Designing an antibody against an AP2 domain-containing protein

The chemical problem at this site is that greasy surface and charged surface lie side by side. The target, an AP2 domain-containing protein from Hylemonella gracilis, presents L47, F49, F50, P51, F53 and W70 among the charges of R27, R45, E52, E66 and R69. A binder has to cover the nonpolar side chains without burying a charge or a backbone polar group that has no partner. Every structure and binding outcome here is a computed prediction, and none comes from an experiment.

Target sequence: MNIHLENAFPVGKYLVSPLTRQTESGRYTAHVSIRSGRGQATHDRVLGFFPEFGTRESALQYAAVEGQRWLSQRHCNA

Starting antibody Fv: VH: EVQLQQSGPELVKPGASVKMSCKASGYTFTNDHIHWVKQKPGQGLEWIGYILLDDGYTKYNEKFKGKATLTSDKSSSTAYMELSSLTSEDSAVYYCARIQPVAYWGQGTLVTVSA VL: DIVMTQSPATLSVTPGDRVSLSCRASQSISDYLHWYRQKSHESPRLLIKYADSLASGIPSRFSGSGSGSDFTLSINSVEPEDVGVYYCQNLYGRTGTFGSGTKLEIK

Heavy-chain residues carry the prefix H:, light-chain residues carry L:, and residues without a prefix belong to the target. Numbering is sequential along each chain. Each round mutates the template, meaning the best design so far, and is compared with it.

We begin with L:D52A, in CDR-L2, which is less likely to bind, by the model. The aspartate forms a salt bridge with R45, on a target strand, whereas the alanine variant has no reliably predicted placement. A methyl group offers arginine neither charge nor a hydrogen bond, so the loss probably comes from leaving R45 with less support. The template stays.

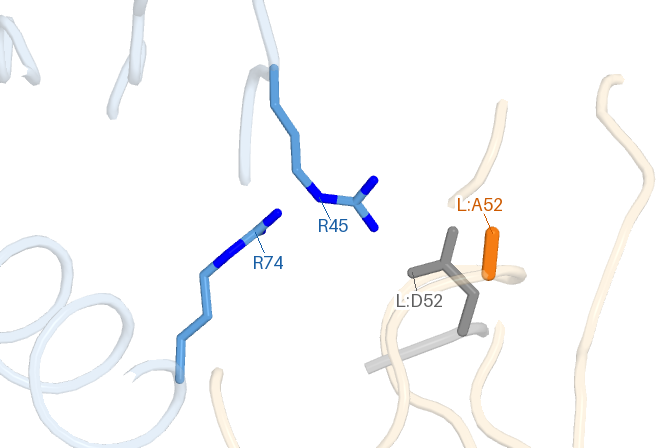
L:D52A near R45 and R74, with the old side chain gray, the new one orange and target residues blue. Only one of the repeated predictions is pictured each time, with dashes for its possible hydrogen bonds; the description keeps to bonds found in a majority of the models.

Next door, L:S53L leaves the predicted likelihood of binding about the same. Serine hydrogen-bonds to R45 and R74, while leucine rests against R45 and W70. Farther off, L:R94 gains contacts with T29 and the F49 backbone, but H:H33 loses E52 and F53. The gains and losses appear to cancel, and serine is retained.

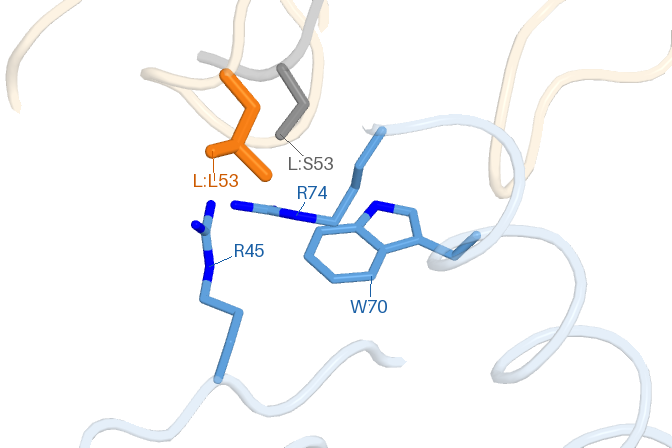
L:S53L with target residues R45, W70 and R74.

With H:Q100W + H:P101K + L:L54T, the model finds binding far less likely. In CDR-H3, the glutamine hydrogen-bonds to the backbone of G48 and F50, and the proline lies against F49, E66 and W70. The CDR-L2 leucine only grazes N77. No dependable complex emerges for the variant. A bulky ring and a new charge at the center of the interface are plausible causes, but the mutations cannot be separated, and none is kept.

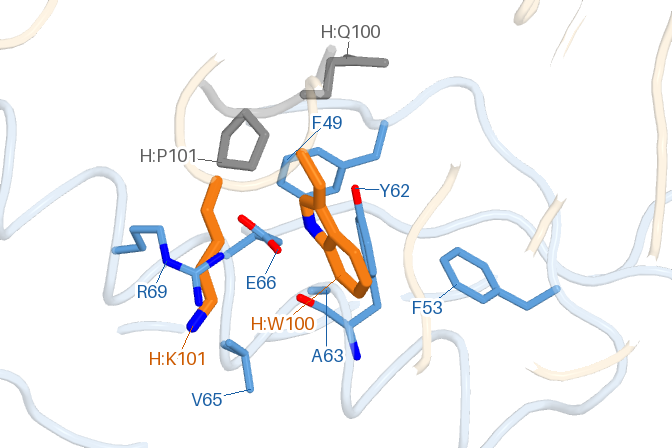
H:Q100W and H:P101K overlaid on the template's pose, near F49, Y62, E66 and R69.

L:L54H makes no appreciable difference to how likely the model considers binding. Histidine, like leucine, only brushes N77. A side chain this peripheral presumably has little to gain or lose, and the template is unchanged.

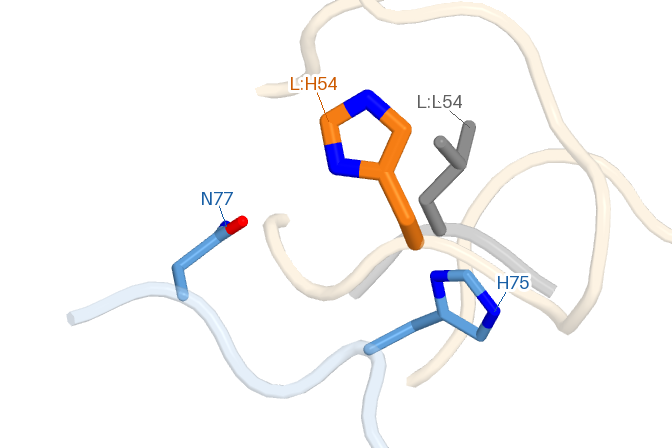
L:L54H beside H75 and N77.

L:D52Y is more likely to bind, by the model. The salt bridge to R45 gives way to a tyrosine that both hydrogen-bonds to the arginine and lies against it, and L:S53 picks up contact with W70. Aromatic rings are good partners for arginine's flat, charged end. Taken with the alanine result, this suggests that the position needs to engage R45 but need not be negative. The variant becomes the template.

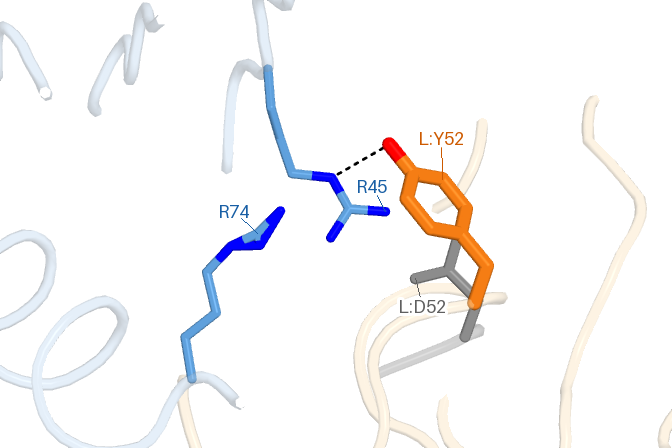
L:D52Y beside R45 and R74.

The combination H:D55N + H:I99V + L:D31R is far less likely to bind in the model. H:D55 in CDR-H2 pairs with R27, L:D31 in CDR-L1 pairs with R45, and H:I99 in CDR-H3 hardly reaches F50. The variant cannot be placed with confidence, but it neutralizes one acid and reverses the other's charge beside a target arginine. Electrostatics is a reasonable explanation, and the set is discarded.

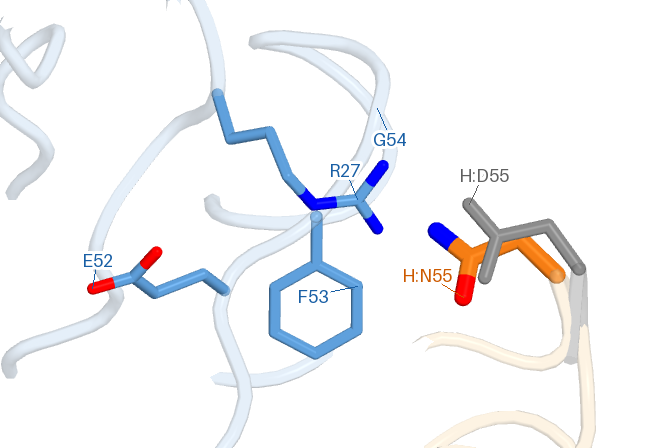
H:D55N superimposed on the template's pose, with R27, E52, F53 and G54.

Predicted binding becomes much less likely with H:Y50N + H:R98E + L:R94Y. The CDR-H2 tyrosine covers F50 and P51 and hydrogen-bonds to the F50 backbone. In this template, H:R98 of CDR-H3 pairs with E66, despite lying near R69, and L:R94 of CDR-L3 pairs with E52. The new contacts are uncertain, but removing an aromatic cover along with both salt bridges could well account for the drop. The template stands.

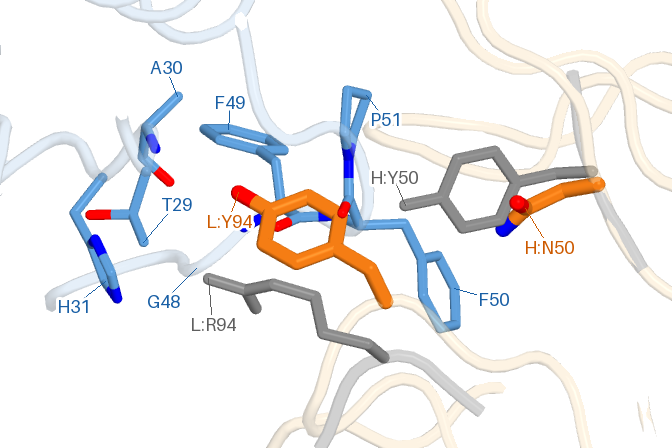
L:R94Y and H:Y50N laid over the template's pose, near T29, F49, F50 and P51.

For H:Y104T + L:L91K + L:T95I, the model again makes binding far less likely and gives no trustworthy pose. H:Y104 in CDR-H3 hydrogen-bonds to Q73. In CDR-L3, L:L91 sits against F50 and L:T95 just reaches it. Threonine may be too short for Q73, and lysine would bring a charge into nonpolar surroundings, though neither effect is isolated. Nothing carries forward.

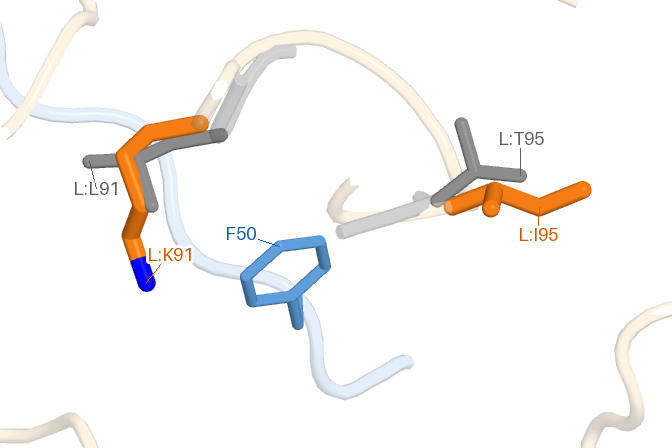
L:L91K and L:T95I around F50, overlaid on the template's pose.

H:Y50I + H:Q100I + L:Y50W is also much less likely to bind, by the model. The heavy-chain residues hydrogen-bond to the target backbone at F50 and, for the glutamine, G48. L:Y50 in CDR-L2 lies against L47 and W70. Isoleucine side chains cannot form hydrogen bonds, and tryptophan may crowd its neighbors, but without a credible pose these remain inferences. The template is kept.

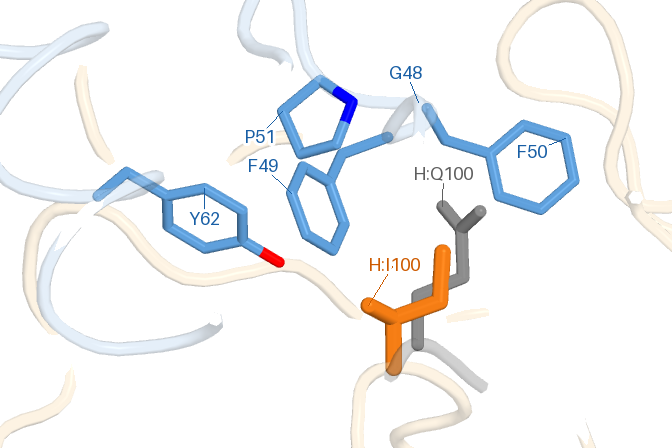
H:Q100I placed on the template's pose, with G48, F49, F50, P51 and Y62.

Within CDR-H3, H:Q100Y + H:P101Q + H:V102I sharply lowers the predicted chance of binding. The original residues run from the G48 to F50 stretch across E66 to Q73, and the variant finds no convincing fit. As with tryptophan earlier, a large ring at H:100 may lack room, while glutamine at H:101 puts a polar group where proline meets F49. These mutations are dropped.

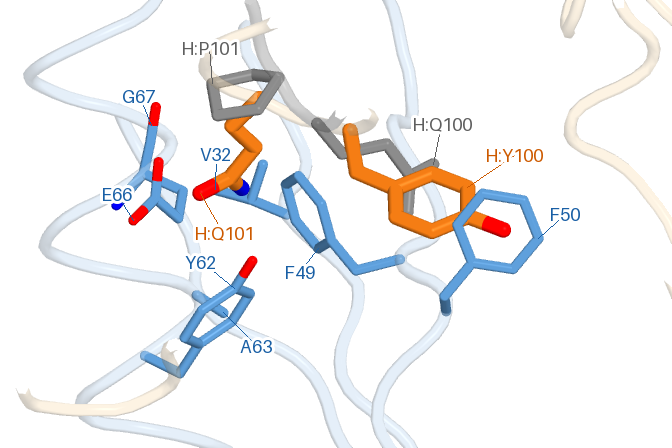
H:Q100Y and H:P101Q overlaid on the template's pose, among F49, F50, Y62 and E66.

By the model, L:Y32N is less likely to bind. This CDR-L1 tyrosine lies over L47 and G48 and hydrogen-bonds to the backbone of V46 and G48. Asparagine keeps only the bond to G48. New contacts elsewhere, including H:H33 with Y62 and H:P101 with W70, do not make up the difference. The ring's coverage of the strand seems to matter, so tyrosine stays.

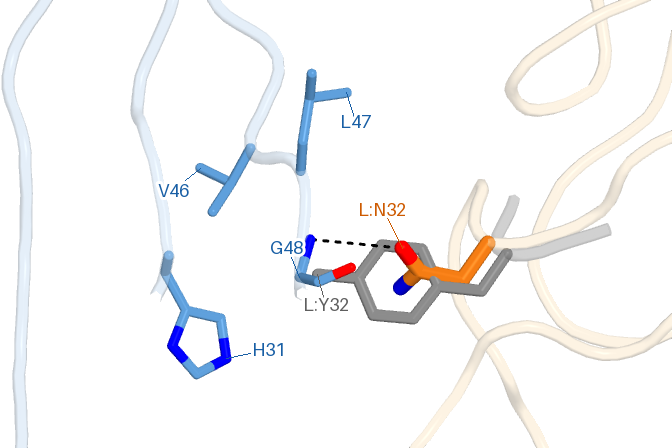
L:Y32N with H31, V46, L47 and G48.

H:P101I makes binding more likely in the model. Proline in this template contacts F49 and E66, and isoleucine keeps these while extending to R69 and W70. A branched hydrocarbon can fill the space between the aromatic rings and the carbon stems of the charged residues. That probably outweighs the loss of the H:Q100 hydrogen bond to G48 and of H:Y27 packing against R69. This is the new template.

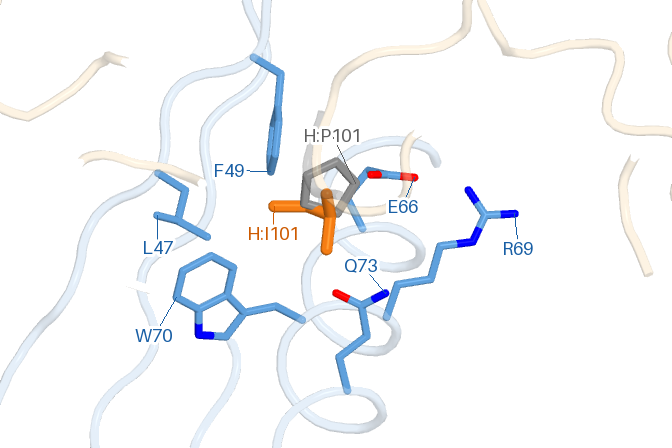
H:P101I among L47, F49, E66, R69, W70 and Q73.

H:V102E is about as likely to bind as the template, by the model. Valine now rests on R69, whereas glutamate contacts and hydrogen-bonds to Q73, and H:Q100 gains a hydrogen bond to Y62. The cost of taking a carboxylate out of water may offset these new bonds. Valine remains.

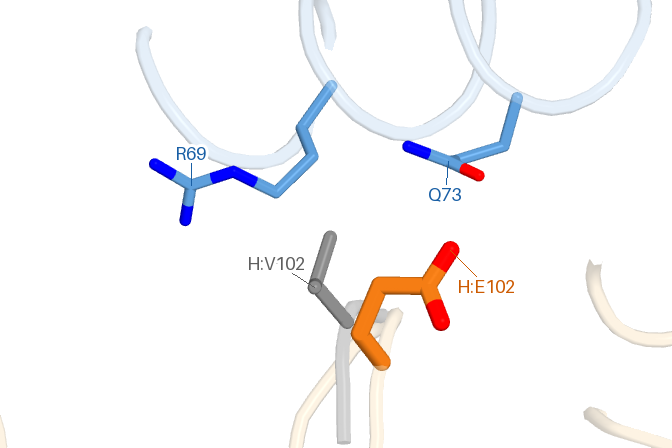
H:V102E beside R69 and Q73.

The predicted chance of binding is essentially unchanged by L:L54I. Neither isomer makes a lasting contact with the target, which agrees with the indifference to histidine here. The template keeps leucine.

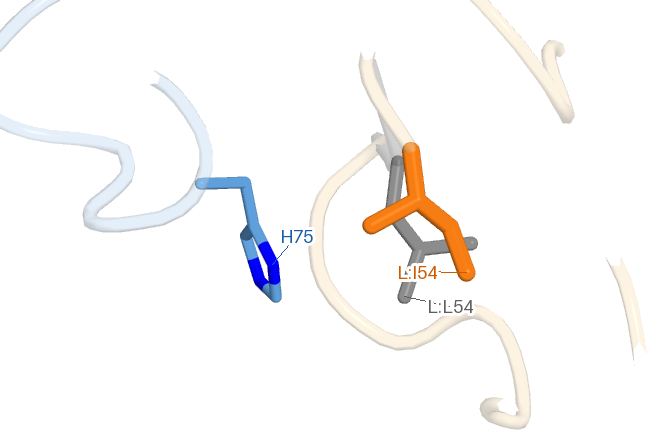
L:L54I near H75.

H:D32E + L:D31E + L:Y50K is far less likely to bind, according to the model. H:D32 in CDR-H1 only skims Y62 and R69, but the longer glutamate approaches the like charge of E66. L:E31 fails to keep the aspartate's salt bridge with R45. Lysine at L:50 gives up the tyrosine's contacts with L47, G48 and W70 and brings positive charge near R45, which also loses its hydrogen bond to L:Y52. Repulsion and lost packing probably act together, and the set is rejected.

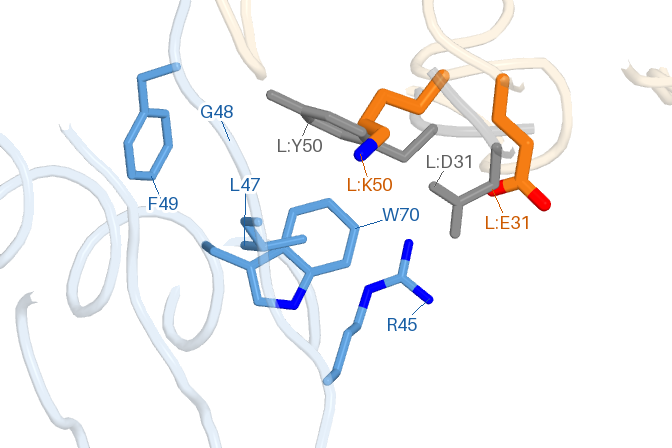
L:Y50K and L:D31E with R45, L47, G48, F49 and W70.

The model rates H:H33E + H:V102E + L:R94G as much less likely to bind, with no settled pose. In the template, H:H33 of CDR-H1 lies on P51, H:V102 lies on R69, and L:R94 contacts F50 and pairs with E52. Since H:V102E alone is tolerated, suspicion falls on the other mutations or on the combination. They put an acid by P51 and remove a partner of E52. The template is unaltered.

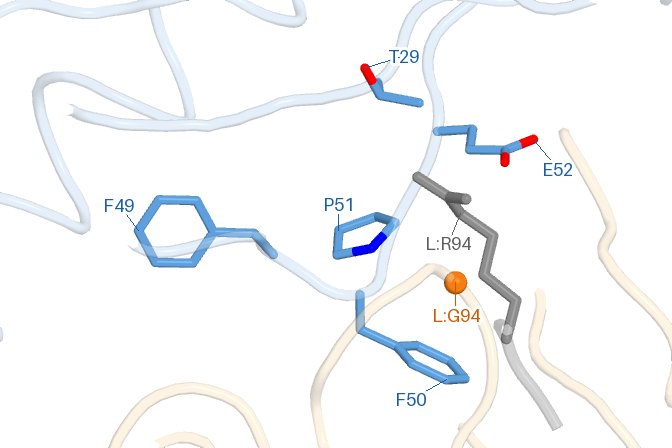
L:R94G superimposed on the template's pose, near T29, F49, F50, P51 and E52.

H:L52M + H:Q100S + L:G96L is more likely to bind, by the model. Methionine in CDR-H2 keeps leucine's contact with F53. Serine exchanges glutamine's contacts with F49 and the F50 backbone for hydrogen bonds to Y62 and E66 on the helix. In CDR-L3, leucine packs against F50, which glycine scarcely reaches. Meanwhile, L:L91 loses F50, H:N31 loses F53 and L:R94 no longer packs against E52. Both the new hydrogen bonds and the new cover for F50 could help, but no single mutation can be credited. The whole set is carried forward.

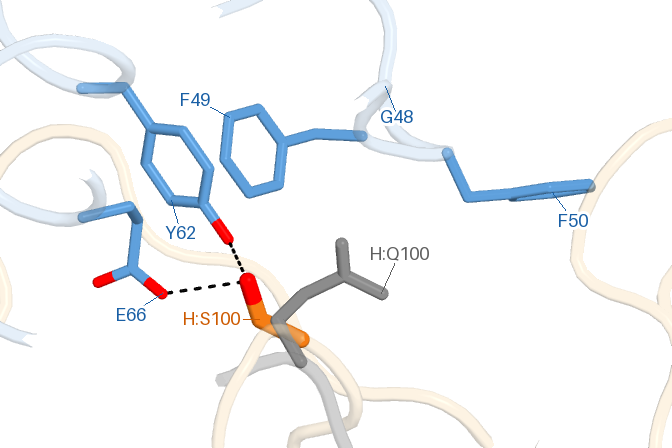
H:Q100S with G48, F49, F50, Y62 and E66.

That variant is the best design overall, carrying H:L52M + H:Q100S + H:P101I + L:D52Y + L:G96L. By the model it is far more likely to bind than the starting antibody, although confidence in its interface is only moderate.

Final design: VH: EVQLQQSGPELVKPGASVKMSCKASGYTFTNDHIHWVKQKPGQGLEWIGYIMLDDGYTKYNEKFKGKATLTSDKSSSTAYMELSSLTSEDSAVYYCARISIVAYWGQGTLVTVSA VL: DIVMTQSPATLSVTPGDRVSLSCRASQSISDYLHWYRQKSHESPRLLIKYAYSLASGIPSRFSGSGSGSDFTLSINSVEPEDVGVYYCQNLYGRTLTFGSGTKLEIK

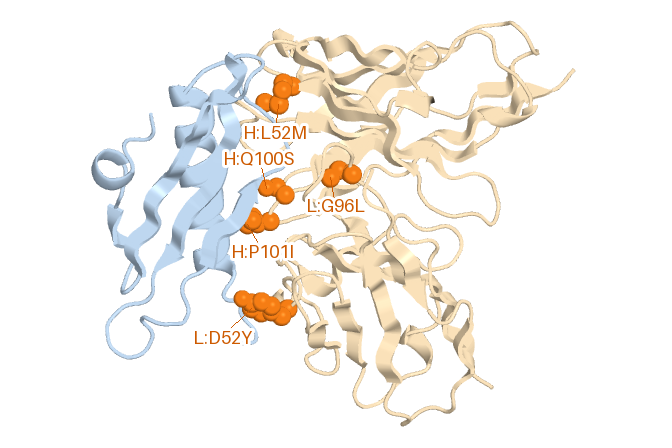
The final complex, with the target pale blue, the binder pale orange and side chains that differ from the start as orange spheres.

For this target, the predictions favor nonpolar cover with carefully placed polar partners. The clearest evidence, from single mutations, supports a branched hydrophobe at H:101 against F49 and W70, a tyrosine at L:52 engaging R45, and a tyrosine at L:32 over L47 and G48. The best design also surrounds F50 with H:H35, H:W47, H:Y50 and L:L96, covers L47 and W70 with L:Y50, and places a small polar residue at H:100 toward Y62 and E66. Its salt bridges join L:D31 to R45, H:D55 to R27 and H:R98 to E66. L:53, L:54 and H:102 tolerate the single substitutions tried, without predicted gain.

The predictions disfavor shrinking L:52 to alanine or L:32 to asparagine. With less certainty, because the evidence comes from combined mutations, they also disfavor positive charge near R45, added negative charge near E66, bulky or nonpolar residues at H:100, and charged or polar replacements for the side chains that cover F49, F50 and P51.